# Editing a nanobody against small ubiquitin-related modifier 2-A

The target is small ubiquitin-related modifier 2-A, a SUMO protein that cells attach to other proteins to regulate them.

Target sequence: MADDKPKEGVKTENNDHINLKVAGQDGSVVQFKIKRQTPLSKLMKAYCERQGLSMRQIRFRFDGQPINETDTPAQLEMEDEDTIDVFQQQTGGSF

Starting nanobody sequence: AVQLQASGGGFVQPGGSLRLSCAASGFTFDIYEMGWFRQAPGKEREFVSAIILDVEMMYYADSVKGRFTISRDNSKNTVYLQMNSLRAEDTATYYCAARTKSSTGGNPQEYFSYWGQGTQVTVSS

The target's site spans strands (H17 and V29 through K35), loop residue T38, and a helix bearing K42, L43, A46, E49 and R50. Numbering is sequential along each chain, not by an antibody scheme.

All structures and binding effects here are model predictions, and experiments might show otherwise. Each variant edits the reference, the best binder so far, and is compared with it.

## E33D and Y111N

Binder E33 in CDR1 grazes target R50, while Y111 in CDR3 packs against R50 and hydrogen-bonds to it. What is the expected binding outcome of E33D with Y111N?

Prediction: Probably much diminished binding, and neither edit is kept. No reliable pose emerges. Losing the tyrosine's contacts is a plausible cause, but the two effects cannot be separated.

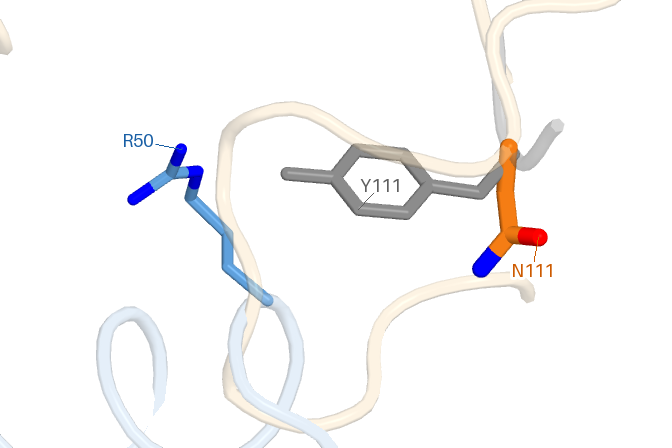
Y111N overlaid on the reference pose near target R50, with the old side chain gray, the new one orange and target residues blue. Throughout, dashed lines are the polar contacts of just the one model drawn; the description keeps to bonds found in a majority of the models.

## I52F and T104N

Binder I52 in CDR2 brushes target A46, and T104 in CDR3 has no lasting target contact. What do I52F and T104N do to binding?

Prediction: They impair it and are dropped. The binder's placement becomes uncertain. Phenylalanine may crowd the helix, though T104N could also contribute.

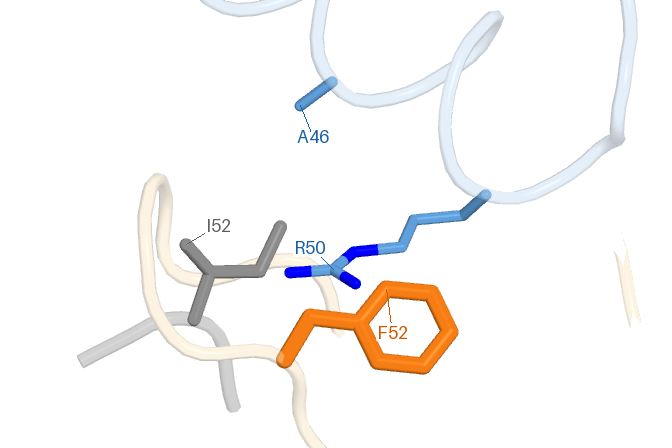
I52F near target A46 and R50.

## M57G

Binder M57 in CDR2 rests against target F32, I34 and L43. Is the effect of M57G on affinity positive, negative, or null?

Prediction: Negative, so M57 stays. No dependable pose is found. Glycine has no side chain and probably leaves this hydrophobic patch between strand and helix unfilled.

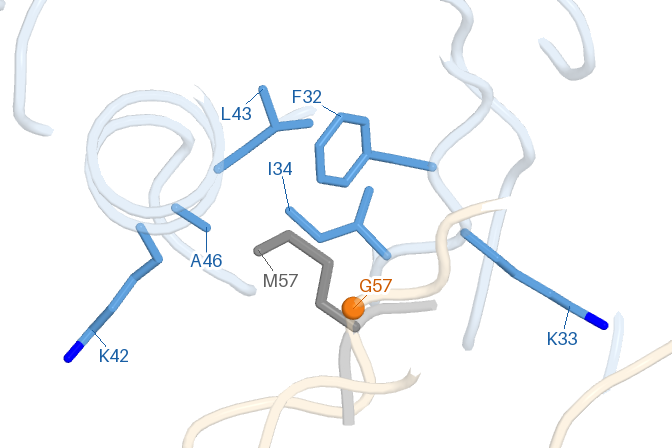
M57G overlaid on the reference pose near target F32, I34 and L43.

## E33R and P108V

Binder E33 and CDR3 residue P108 each only skim target R50. Judge the variant with E33R and P108V: does binding drop?

Prediction: No, it climbs, and both edits enter the reference. R33 forms a salt bridge with target E49, while V108 makes no consistent contact. Binder Y59, Y60 and D62 gain packing against target A46, Q31 and V29, respectively. A positive charge in place of a negative one near E49 likely helps, though P108V may share the credit.

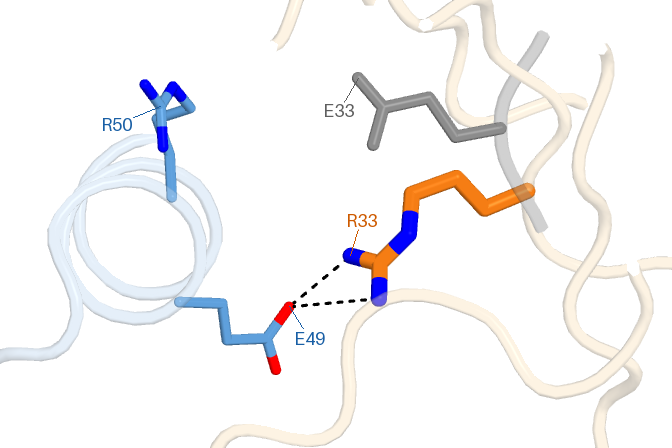
E33R near target E49 and R50.

## F29L

Binder F29 in CDR1 has no stable contact with the target. What is the expected binding outcome of F29L?

Prediction: Probably improved binding, making this the new reference. L29 also lacks stable target contact, although binder V55 now packs against target T38. The loops may settle differently, but direct contacts do not explain the gain.

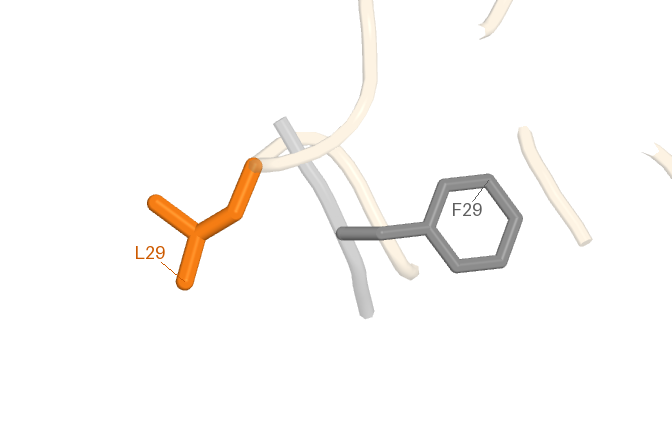
F29L, with no target residue close enough to draw.

## M57Q

Binder M57 now lies against target F32, I34, K42 and L43. What does M57Q do to binding?

Prediction: It severely impairs binding and is discarded. The complex cannot be modelled with confidence. Glutamine is close to methionine in size, so its polar amide is probably what suits this oily patch poorly.

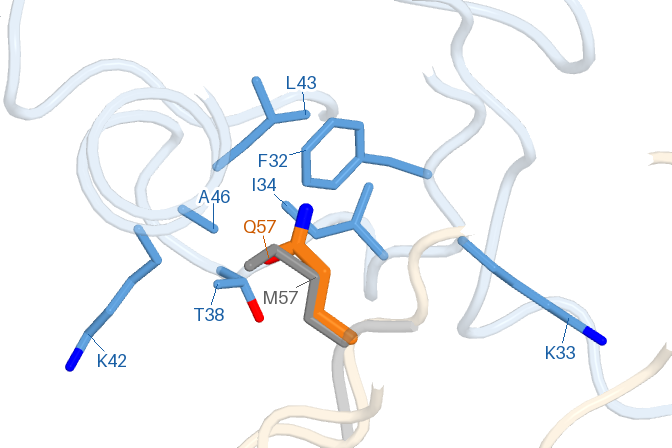
M57Q overlaid on the reference pose near target F32, I34, K42 and L43.

## R33Y

Binder R33 forms a salt bridge with target E49. Is the effect of R33Y on affinity positive, negative, or null?

Prediction: Strongly negative, so R33 stays. Y33 finds no lasting partner on the target. A neutral ring cannot replace the salt bridge, which suggests that arginine's charge matters here.

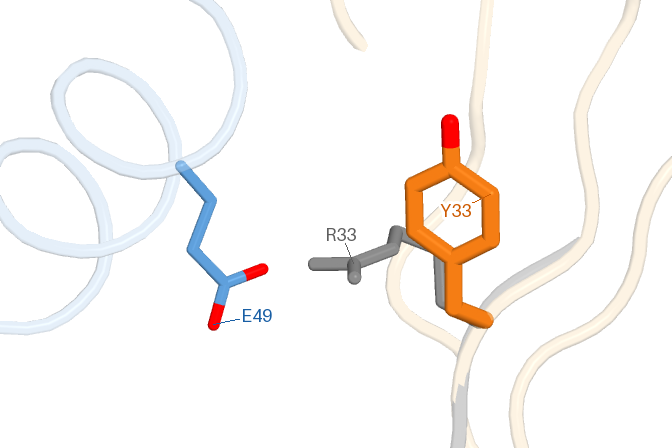
R33Y near target E49.

## Y59W

Binder Y59 in CDR2 packs against target V30, F32, A46 and R50. Judge the Y59W variant: does binding drop?

Prediction: Yes, it drops sharply, and the reference stands. W59 keeps only target F32 and A46. Binder Y60 loses its backbone hydrogen bond to target Q31, and binder D62 leaves target V29. The larger ring probably shifts the binder along the strand. New contacts, including a salt bridge from binder R99 to target E49, apparently cannot compensate.

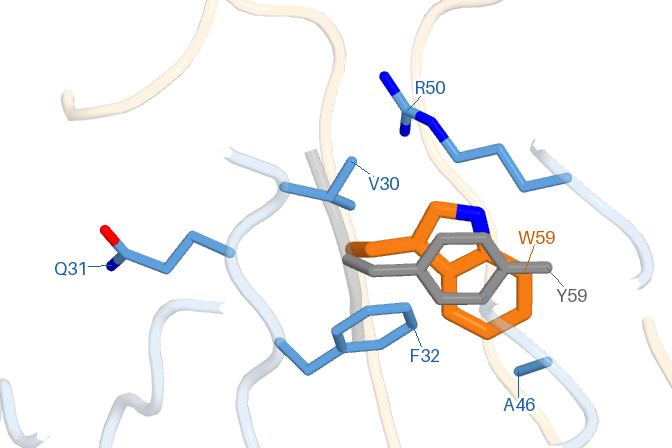
Y59W near target V30, Q31, F32, A46 and R50.

## Y59F

Y59F removes the hydroxyl from the binder ring that touches target V30, F32, A46 and R50. What is the expected binding outcome?

Prediction: Probably much diminished binding, so Y59 stays. F59 keeps the same packing partners, leaving the loss unexplained by contacts. The hydroxyl seems to matter, although the starting design's hydrogen bond from Y59 to target R50 is not evident in the reference.

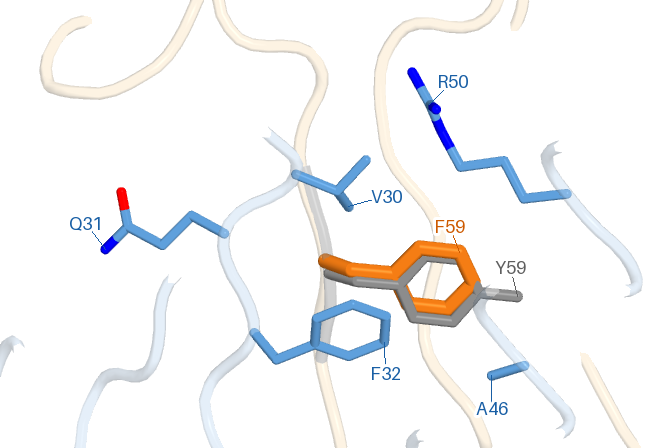
Y59F near target V30, F32, A46 and R50.

## E56S

Binder E56 in CDR2 packs against target K35, forms a salt bridge with it, and has a backbone hydrogen bond to target H17. What does E56S do to binding?

Prediction: It greatly impairs binding and is not kept. No trustworthy pose results. Short, neutral serine presumably gives up both the charge pairing and the packing with K35.

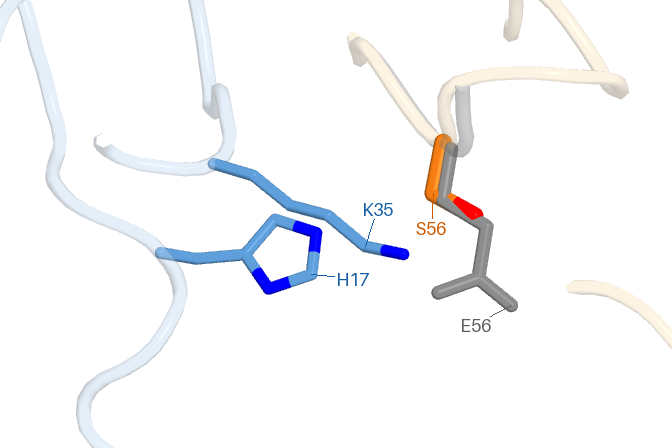
E56S overlaid on the reference pose near target H17 and K35.

## R33D

R33D reverses the charge of the binder residue paired with target E49. Is its effect on affinity positive, negative, or null?

Prediction: Strongly negative, and R33 again stays. The pose is uncertain, but aspartate would be expected to repel E49 where arginine attracts it.

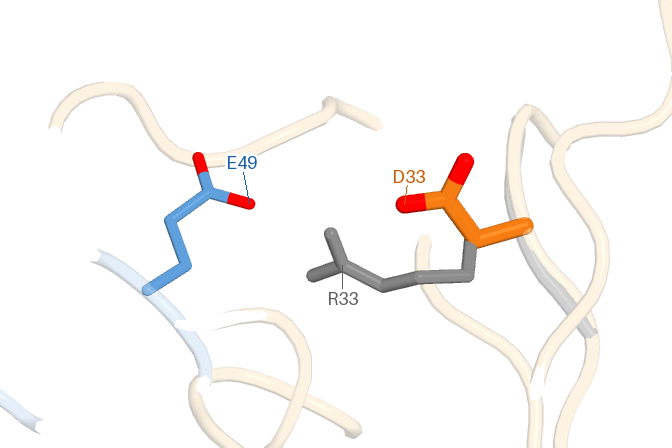
R33D overlaid on the reference pose near target E49.

## M57F

M57F puts an aromatic ring where binder M57 meets target F32, I34, K42 and L43. Judge this variant: does binding drop?

Prediction: Yes, it drops steeply, and the edit is set aside. The binder has no convincing placement. Being hydrophobic appears insufficient, perhaps because the rigid ring is too broad for the space.

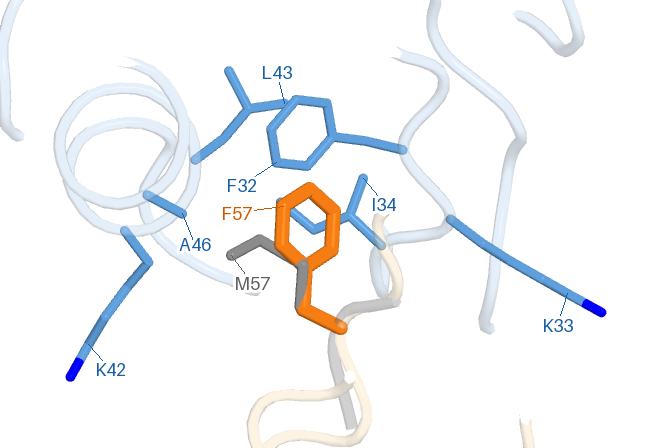
M57F overlaid on the reference pose near target F32, I34, K42 and L43.

## M57L

M57L puts a branched side chain where binder M57 contacts target F32, I34, K42 and L43. What is the expected binding outcome?

Prediction: Probably improved binding, and L57 joins the reference. It packs against target F32, I34 and K42, but not L43. Binder M58 gains packing with target H17, while binder V55 loses its packing with target T38. Leucine may fill the patch with less flexibility than methionine and less bulk than phenylalanine.

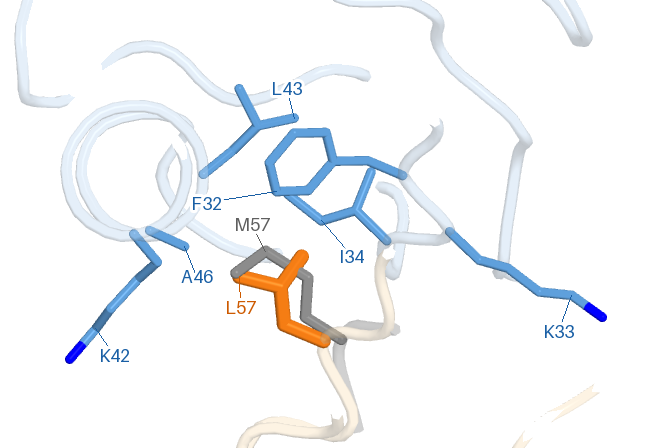
M57L near target F32, I34, K42 and L43.

## L57A

Binder L57 sits against target F32, I34 and K42. What does L57A do to binding?

Prediction: It impairs binding heavily, so L57 stays. No reliable pose appears. Alanine, like glycine, is probably too small to cover the patch.

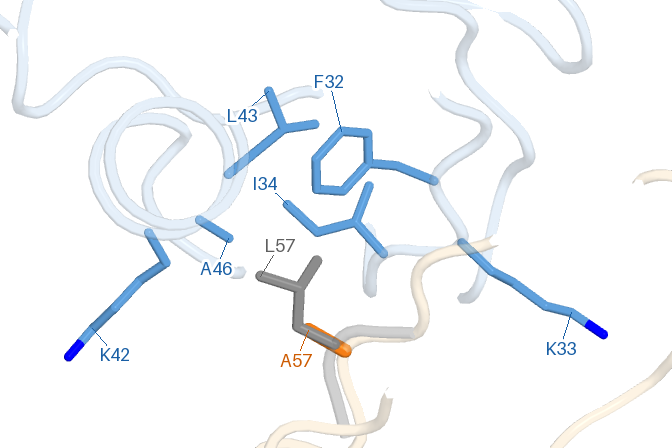
L57A overlaid on the reference pose near target F32, I34 and K42.

## V55Q and Y111N

Binder V55 in CDR2 lightly touches target K35, T38 and K42, while binder Y111 now packs against target E49. Is the effect of V55Q with Y111N on affinity positive, negative, or null?

Prediction: Strongly negative, and both edits are dropped. The complex has no clear arrangement. Both variants containing Y111N fare badly, hinting that the ring is useful, but neither isolates that edit.

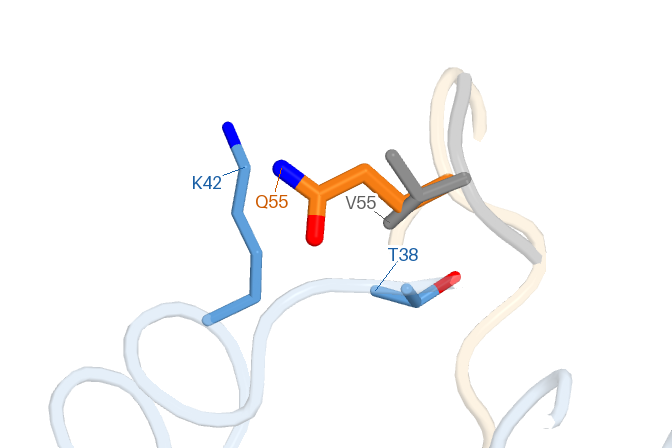
V55Q overlaid on the reference pose near target T38 and K42.

## V108S

Binder V108 in CDR3 makes only glancing contact with target E49. Judge the V108S variant: does binding drop?

Prediction: Yes, it drops greatly, so V108 stays. No dependable pose is found. So faint a contact does not explain the loss, though valine may help shape CDR3.

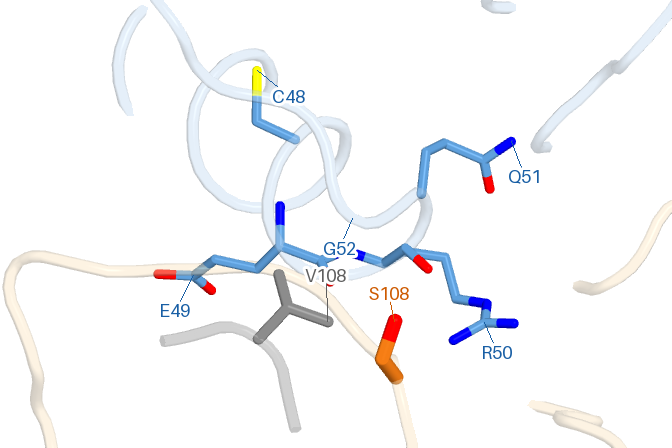
V108S overlaid on the reference pose near target E49 and R50.

## The resulting design

The best design is the M57L variant, which also carries F29L, E33R and P108V. It is predicted to bind far better than the starting nanobody, with a confidently modelled interface.

Final sequence: AVQLQASGGGFVQPGGSLRLSCAASGFTLDIYRMGWFRQAPGKEREFVSAIILDVELMYYADSVKGRFTISRDNSKNTVYLQMNSLRAEDTATYYCAARTKSSTGGNVQEYFSYWGQGTQVTVSS

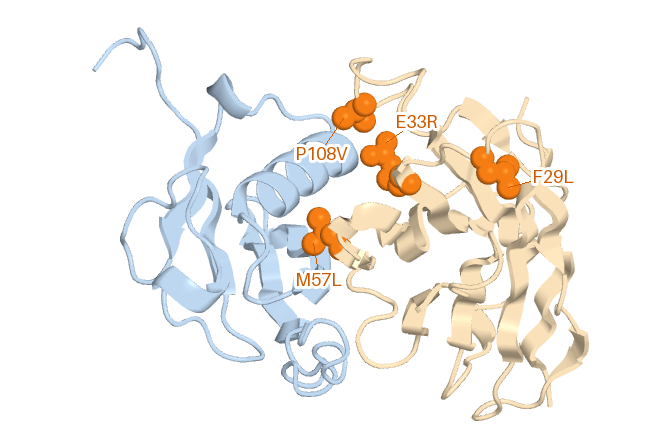
The whole final complex, with the target pale blue, the binder pale orange and side chains that differ from the start as orange spheres.

## What this target wants from a binder

The predictions favor a binder that lies along the target's strand, with binder M58 and Y60 forming backbone hydrogen bonds to target K33 and Q31. Framework residues extend this surface: binder D62 and K65 meet target Q31, and binder F47 meets target R50.

Between strand and helix, they favor a medium-sized, nonaromatic hydrophobic side chain at binder position 57, with leucine ahead of methionine, and tyrosine at 59 against target V30, F32 and A46. Complementary charges flank this core, pairing binder R33 with target E49 and binder E56 with target K35. Binder L29 and V108 are favored for less clear reasons, and Y111 is tentatively worth keeping.

The predictions argue against tiny, polar or aromatic side chains at binder position 57, enlarging the ring or removing the hydroxyl at 59, serine at 108, and giving up either salt bridge.